# Tuning a nanobody against a Flavobacteriaceae OB-fold protein

The most distinctive residue at this site is a loop leucine, which the starting nanobody surrounds with hydrophobic side chains. It belongs to the target, an OB-fold nucleic acid binding domain-containing protein from Flavobacteriaceae. All structures and binding effects here come from computation, not experiment.

Target: MEAKPEVYLNAETLISHFKNKDENFLEAEKIVSIEGTIKEINSLNNRMTILLEGGVDESACVICDMQTDQTKGLKKFKPKDTIRLKGVFKGFLKDAIFLNCVISQRKINE

Starting nanobody: QVQLQESGGGLVQAGGSLRLSCAASGRLDSDINVGWFRQAPGKEREFVATVIRLIGRSVYADFVKGRFTLSRDNAKNMVYLQMNSLKPEDTAVYYCGAFELSGSRNPVDGVEYWGQGTQVTVSS

Numbering is sequential along each chain, without an antibody scheme. That leucine is target Leu93, contacted by binder Phe47 (framework), Val59 (CDR2), and Phe99, Leu101 and Pro107 (CDR3). Beside it, target Lys94 forms a salt bridge with binder Asp62. Every substitution is in the binder, and each candidate is built on the running best, initially the starting design.

## p.Ser104Leu

The model classifies p.Ser104Leu as affinity-reducing. In CDR3, Ser104 only grazes target Phe92, while leucine packs against target Phe18, Glu23 and Phe92. However, the backbone hydrogen bond to Phe92 moves from binder Ser102 to Gly103. The extra packing may come at the cost of shifting the loop.

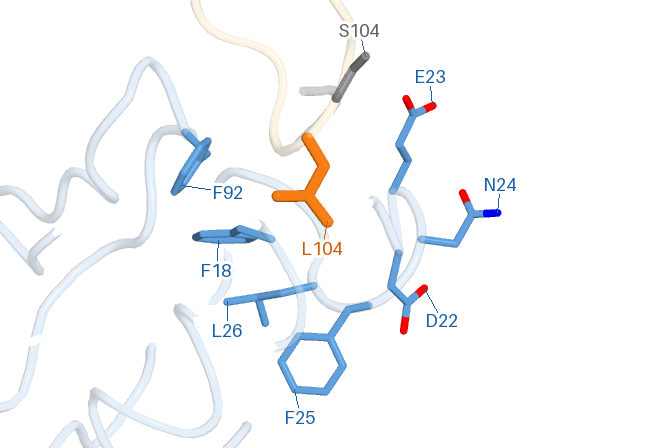
Position 104 in p.Ser104Leu near target Phe18, Glu23 and Phe92, with the old side chain gray, the new orange and the target blue. Throughout, dashed lines are the polar contacts of just the one model drawn; the text counts only contacts that most of the models share.

## p.Leu54Ser/p.Phe99Lys/p.Leu101Phe

For p.Leu54Ser/p.Phe99Lys/p.Leu101Phe, the predicted outcome is a large loss of affinity. No reliable pose emerges. Originally, CDR2's Leu54 packs on target Leu99, Phe99 on target Leu93, and Leu101 on target Lys90, Leu93 and Ile97. Making two hydrophobic contacts polar while enlarging another could hurt in several ways.

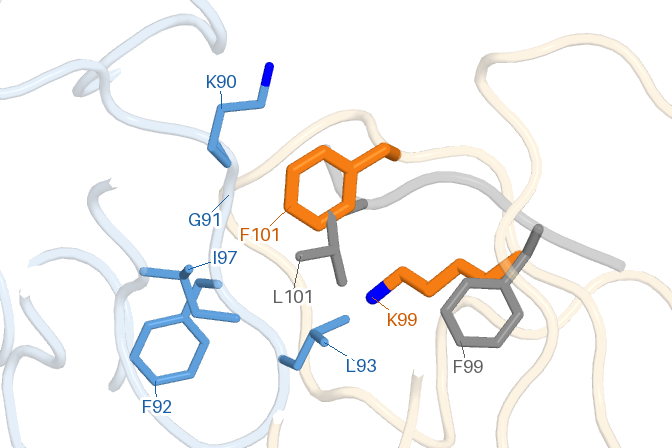
Substitutions p.Leu101Phe and p.Phe99Lys beside target Lys90, Leu93 and Ile97.

## p.Leu101Tyr

Per the model, p.Leu101Tyr probably impairs recognition of the target. The complex has no dependable pose. Leucine lies against target Lys90, Leu93 and Ile97, where a rigid, hydroxyl-bearing ring may not fit.

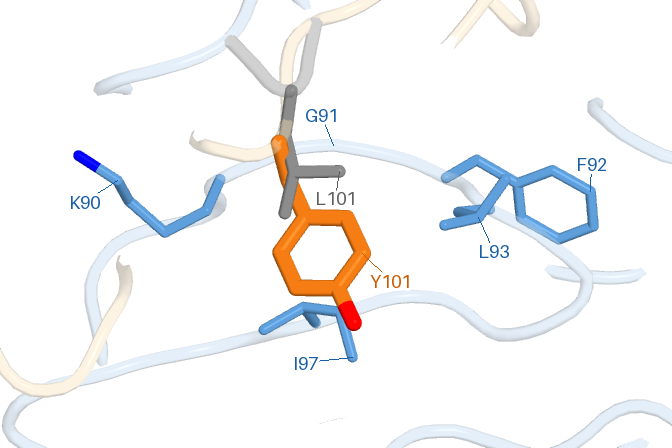
Substitution p.Leu101Tyr near target Lys90, Leu93 and Ile97.

## p.Ile55Glu/p.Gly56Ser/p.Ser104Arg

The p.Ile55Glu/p.Gly56Ser/p.Ser104Arg variant is a drop, predicted to bind far worse. Its placement is uncertain. In CDR2, Ile55 packs on target Asp65 and Ile97, so glutamate could put acid against acid. Gly56 and Ser104 make little contact beforehand, but their replacements may contribute too.

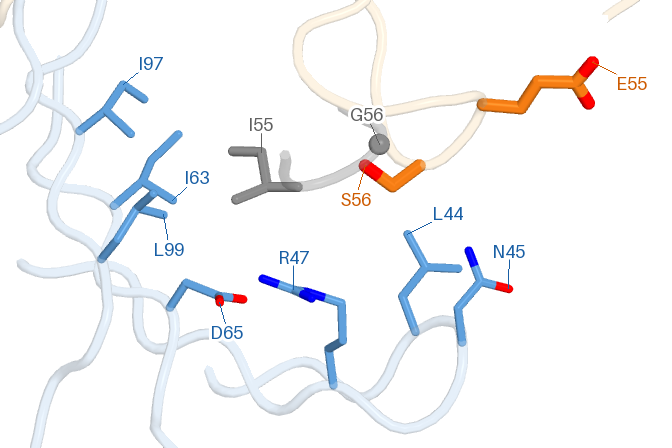
Substitutions p.Ile55Glu and p.Gly56Ser, overlaid on the earlier pose, near target Asp65 and Ile97.

## p.Gly103Ser/p.Ser104Lys/p.Arg105Thr

In p.Gly103Ser/p.Ser104Lys/p.Arg105Thr, the modelled bond with the target is stronger than in the running best. Where Gly103 only brushes the surface, serine hydrogen-bonds to the backbone of target Glu23. Arg105 had bonded to the backbone of target Phe18 and packed on Lys21. Threonine instead packs on Phe18 and Glu23, hydrogen-bonding to Glu23 through backbone and side chain. Lys104 makes only light contact.

Short hydroxyl side chains seem to suit this target loop, though credit belongs to the set. All three carry forward.

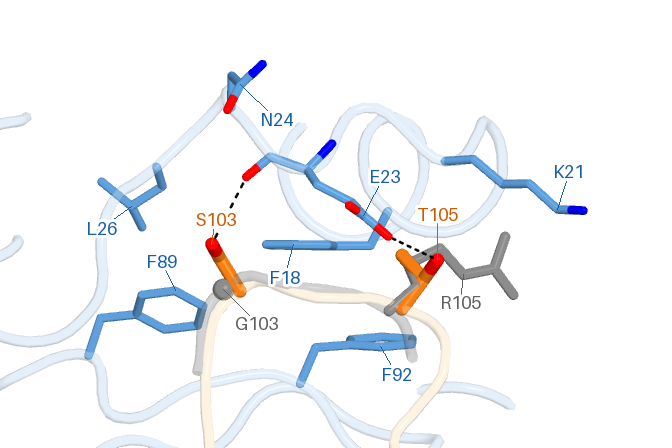
Substitutions p.Arg105Thr and p.Gly103Ser near target Phe18, Lys21 and Glu23.

## p.Val59Phe/p.Phe99Met/p.Ser103Gly

Candidate p.Val59Phe/p.Phe99Met/p.Ser103Gly is computed to be affinity-reducing. Phe59 keeps target Leu93 and reaches Ile63 and Ile97, but gives up valine's contact with Lys94. Met99 scarcely reaches Leu93, and Gly103 forfeits the hydrogen bond to target Glu23. Binder Ile52 also leaves Ile97, while binder Asp31 gains a salt bridge to target Lys90 but approaches the like-charged Glu29. The losses apparently outweigh the gains.

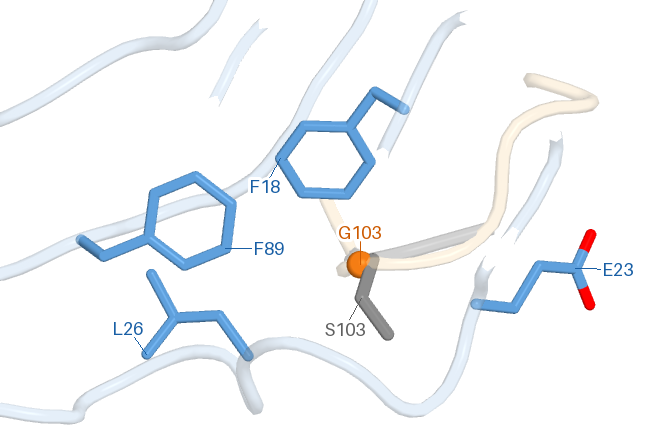
Substitution p.Ser103Gly near target Glu23, Leu26 and Phe89.

## p.Thr50Ile/p.Ile52Leu/p.Arg57Gln

The prediction for p.Thr50Ile/p.Ile52Leu/p.Arg57Gln is a gain of affinity. All three lie in CDR2. Ile50 packs on target Leu93, which threonine hardly reached, and Leu52 retains contact with target Leu93 and Ile97. Gln57 loses most of arginine's contact with target Ile63. Meanwhile binder Leu101 trades Leu93 for target Gly91, and Thr105 picks up target Lys21.

A more hydrophobic surround for Leu93 is a plausible reason. This becomes the running best.

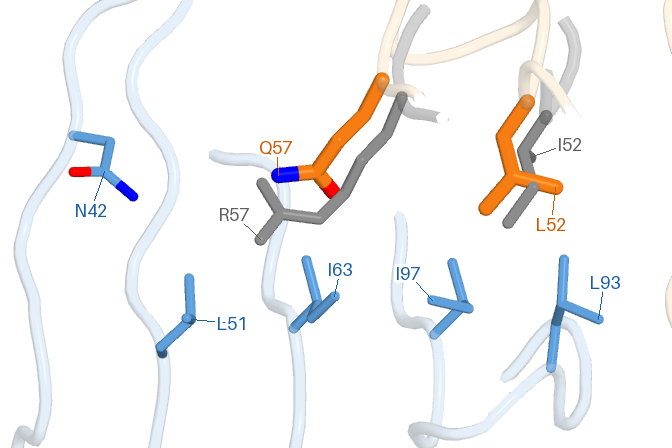
Substitutions p.Ile52Leu and p.Arg57Gln near target Ile63, Leu93 and Ile97.

## p.Ile55Leu/p.Leu101Lys/p.Asn106Arg

According to the model, p.Ile55Leu/p.Leu101Lys/p.Asn106Arg probably impairs recognition severely. It yields no trustworthy pose. Beforehand, Ile55 rests on target Asp65 and CDR3's Asn106 skims target Glu23. Lysine replacing Leu101 would bring positive charge toward target Lys90, a possible but unisolated cause.

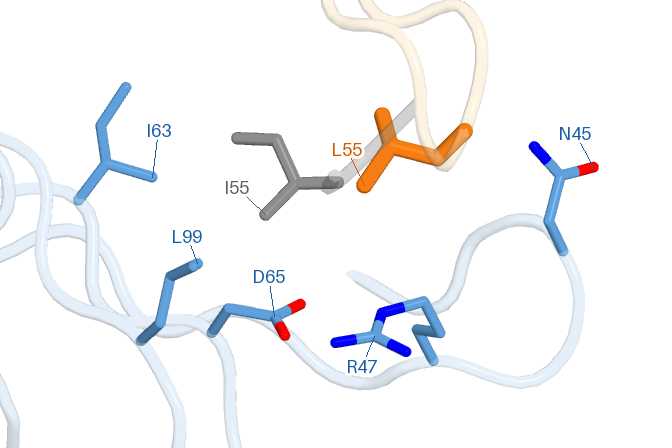
Substitution p.Ile55Leu, superposed on the earlier pose, near target Arg47, Asp65 and Leu99.

## p.Gly56Arg/p.Ser103Asp/p.Thr105Val

The p.Gly56Arg/p.Ser103Asp/p.Thr105Val variant is dropped, with much poorer predicted binding. No convincing complex forms. Valine lacks the hydroxyl that Thr105 offers target Glu23, and Asp103 swaps a hydrogen-bond donor for a negative charge near that same glutamate. Gly56 has no steady contact to lose, though arginine could restrict its backbone.

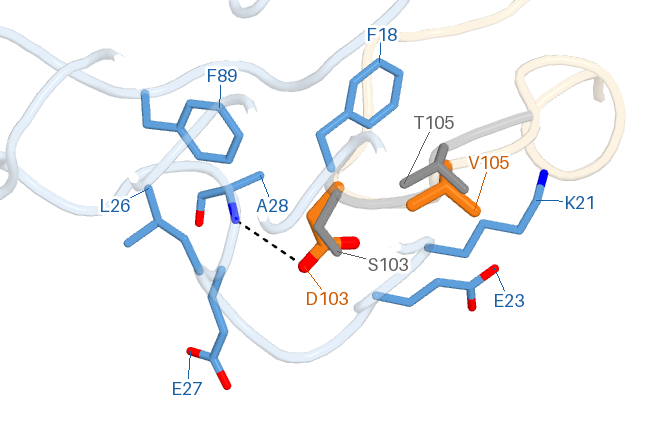
Substitutions p.Thr105Val and p.Ser103Asp near target Phe18, Glu23 and Leu26.

## p.Ile55His/p.Phe99Tyr/p.Thr105Phe

With p.Ile55His/p.Phe99Tyr/p.Thr105Phe, the computed bond is far weaker than in the running best. The pose is unresolved. Phenylalanine cannot supply Thr105's side-chain hydrogen bond to target Glu23 and may crowd target Phe18. The other substitutions add polarity where the binder packs on target Asp65 and Leu93.

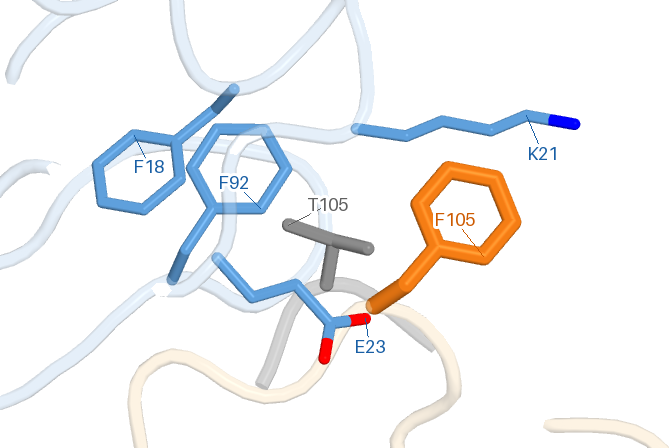
Substitution p.Thr105Phe near target Phe18, Lys21, Glu23 and Phe92.

## p.Leu101Trp

The model classes p.Leu101Trp as strongly affinity-reducing. It cannot place this binder reliably. Leu101 lies against target Lys90, Gly91 and Ile97, and as with tyrosine, a large ring probably exceeds the available room.

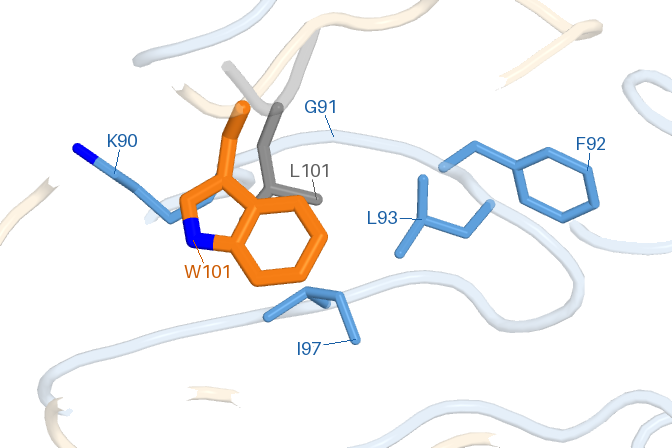
Substitution p.Leu101Trp near target Lys90, Gly91 and Ile97.

## p.Leu101Phe/p.Ser103Ile/p.Lys104Asn

For p.Leu101Phe/p.Ser103Ile/p.Lys104Asn, a large loss of affinity is predicted. No firm pose is available. Position 101 again receives a ring, Ile103 cannot make serine's hydrogen bond to target Glu23, and Asn104 removes a lysine that now packs on that glutamate. Any of these could contribute.

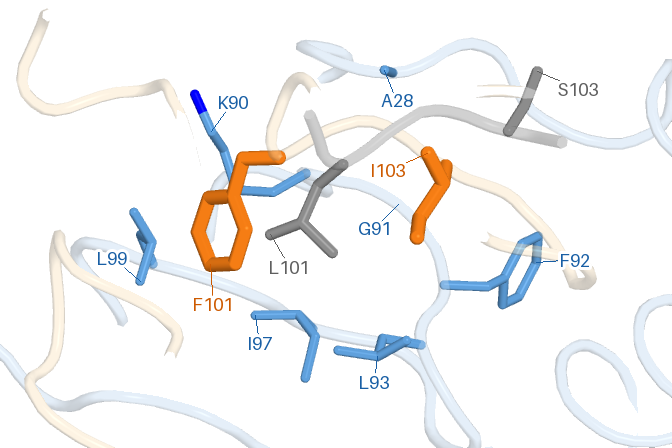
Substitutions p.Ser103Ile and p.Leu101Phe, overlaid on the earlier pose, near target Ala28, Lys90 and Ile97.

## p.Leu101Lys

Per the model, p.Leu101Lys probably damages recognition badly. The pose is again uncertain, so this substitution alone could account for the earlier triple that contained it. Lysine's charge seems a poor replacement for leucine's packing on target Lys90, Gly91 and Ile97.

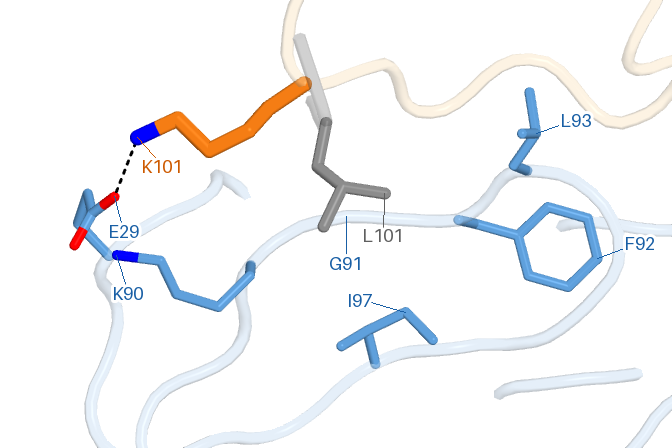
Substitution p.Leu101Lys near target Glu29, Lys90 and Ile97.

## p.Gln57Arg

The p.Gln57Arg variant is a keeper, predicted to bind better. Restoring arginine recovers the packing on target Ile63 that glutamine had mostly lost, probably through its longer side chain. The earlier CDR2 gain therefore likely came from position 50, 52 or both, despite the glutamine. Arg57 carries forward.

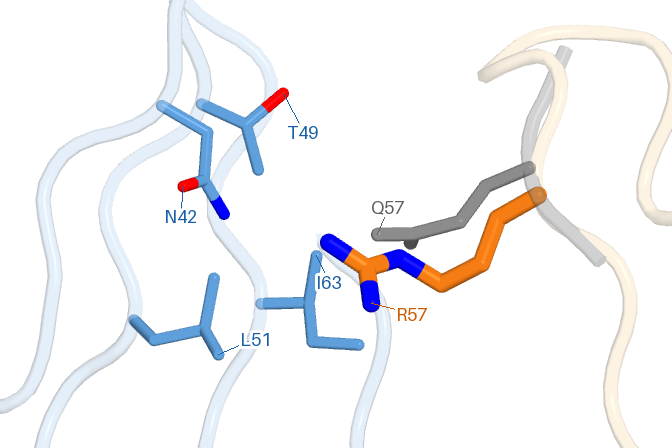
Substitution p.Gln57Arg near target Leu51 and Ile63.

## p.Phe99Leu/p.Leu101Ala/p.Thr105Ser

In p.Phe99Leu/p.Leu101Ala/p.Thr105Ser, the predicted bond is much weaker than in the running best. Leu99 still meets target Leu93. Ala101 reaches Leu93 but loses target Phe92 and Ile97, and Ser105 keeps its hydrogen bonds to target Glu23 but loses Phe18.

Binder Phe47 and Leu52 also leave Leu93, and Leu54 leaves target Leu99, although Arg57 gains target Leu51. Shrinking three side chains together seems to loosen packing across the interface.

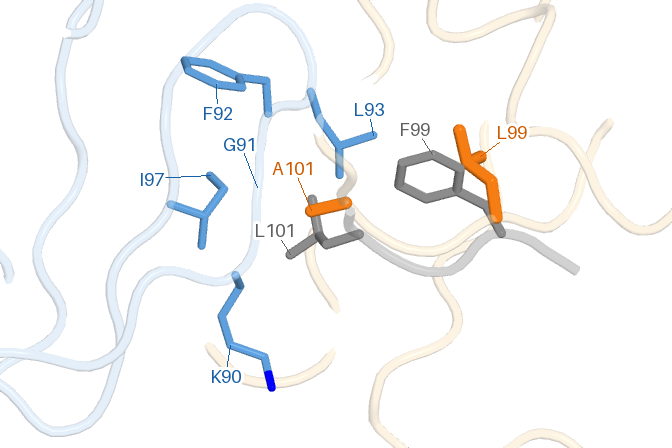
Substitutions p.Leu101Ala and p.Phe99Leu near target Phe92, Leu93 and Ile97.

## p.Val59Ile

The computed classification of p.Val59Ile is affinity-reducing. Isoleucine packs on target Leu93 and Lys94 as valine does. However, binder Tyr60 loses its backbone hydrogen bond to Lys94, and Phe47 loses contact with that lysine. Binder Ile55 gains a backbone hydrogen bond to target Arg47, apparently without compensating. The extra carbon may nudge the framework away from Lys94.

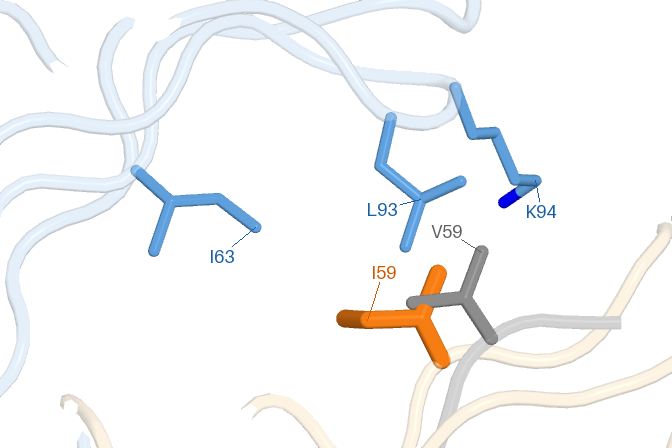
Substitution p.Val59Ile near target Ile63, Leu93 and Lys94.

## p.Val59Ile/p.Phe99Ala/p.Ser103Pro

The predicted outcome for p.Val59Ile/p.Phe99Ala/p.Ser103Pro is a large loss of affinity. Ala99 no longer reaches target Leu93, Pro103 drops the hydrogen bond to target Glu23, and Ile59 trades target Lys94 for Ile63. Binder Phe47 and Leu52 leave Leu93, and Tyr60 again loses its bond to Lys94. New contacts from binder Leu101 to Leu93 and Asp62 to target Ser59 evidently cannot offset this.

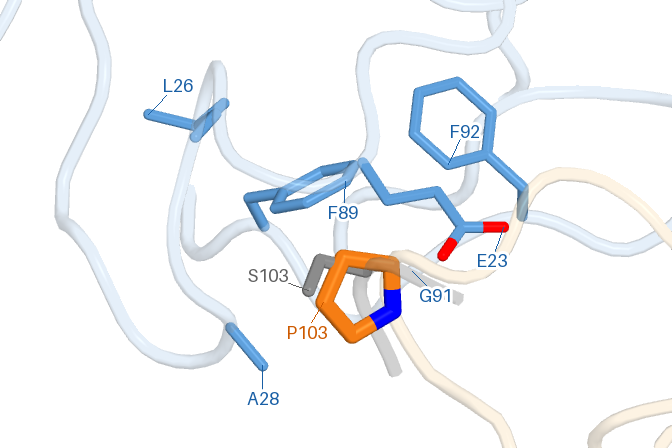
Substitution p.Ser103Pro near target Glu23, Leu26 and Phe89.

## p.Leu101Ile

In the model, p.Leu101Ile probably impairs recognition severely. Both isomers pack on target Lys90, Gly91, Phe92 and Ile97, so the contacts do not explain the result. Branching nearer the backbone might strain CDR3, but that is conjecture.

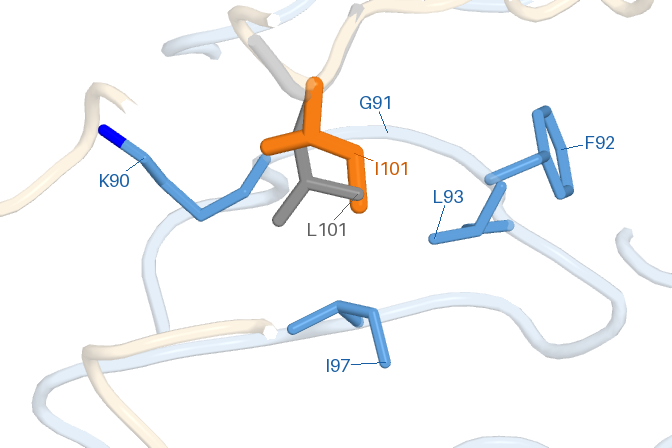
Substitution p.Leu101Ile near target Lys90, Gly91, Phe92 and Ile97.

## p.Phe99Val/p.Ser102Val/p.Thr105Asp

The p.Phe99Val/p.Ser102Val/p.Thr105Asp variant is a drop, expected to bind far worse. It has no credible pose. Val99 shortens a side chain facing target Leu93, and Val102 could disturb Ser102's backbone pairing with target Lys90 and Phe92. Asp105 would put negative charge where threonine hydrogen-bonds to target Glu23.

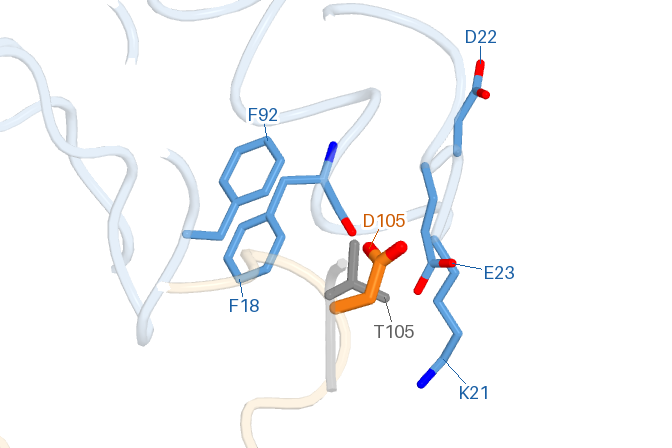
Substitution p.Thr105Asp, superposed on the earlier pose, near target Phe18, Lys21 and Glu23.

## What this target wants from a binder

The overall best is p.Thr50Ile/p.Ile52Leu/p.Gly103Ser/p.Ser104Lys/p.Arg105Thr, with its original Arg57 restored. It is predicted to bind far better than the start, with a confidently modelled interface.

Final nanobody: QVQLQESGGGLVQAGGSLRLSCAASGRLDSDINVGWFRQAPGKEREFVAIVLRLIGRSVYADFVKGRFTLSRDNAKNMVYLQMNSLKPEDTAVYYCGAFELSSKTNPVDGVEYWGQGTQVTVSS

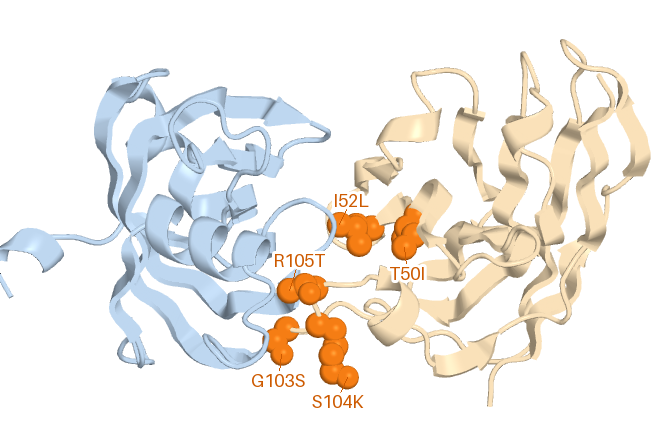
The final complex, with the target pale blue, the binder pale orange and side chains that differ from the start as orange spheres.

The predictions favor a hydrophobic surround for target Leu93, supplied by binder Phe47, Ile50, Leu52, Val59, Phe99 and Pro107. Binder Leu54, Ile55 and Arg57 extend the packing onto target Leu99, Ile97 and Ile63, with arginine preferred over glutamine at 57. Valine is preferred over isoleucine at 59, apparently preserving Tyr60's backbone bond to target Lys94, which also pairs with binder Asp62.

In CDR3, the predictions favor leucine at 101, where tyrosine, tryptophan, lysine and even isoleucine each lose on their own. Next to it, Ser102 pairs its backbone with target Lys90 and Phe92. Around target Glu23, they favor short hydroxyl side chains at binder 103 and 105 with lysine between, a preference supported only as a combination.

They argue against rings or positive charge at 101 and leucine at 104. More tentatively, since these changes come only in groups, they disfavor shrinking Phe99, losing the hydroxyls at 103 and 105, and placing acids opposite target Glu23 or Asp65.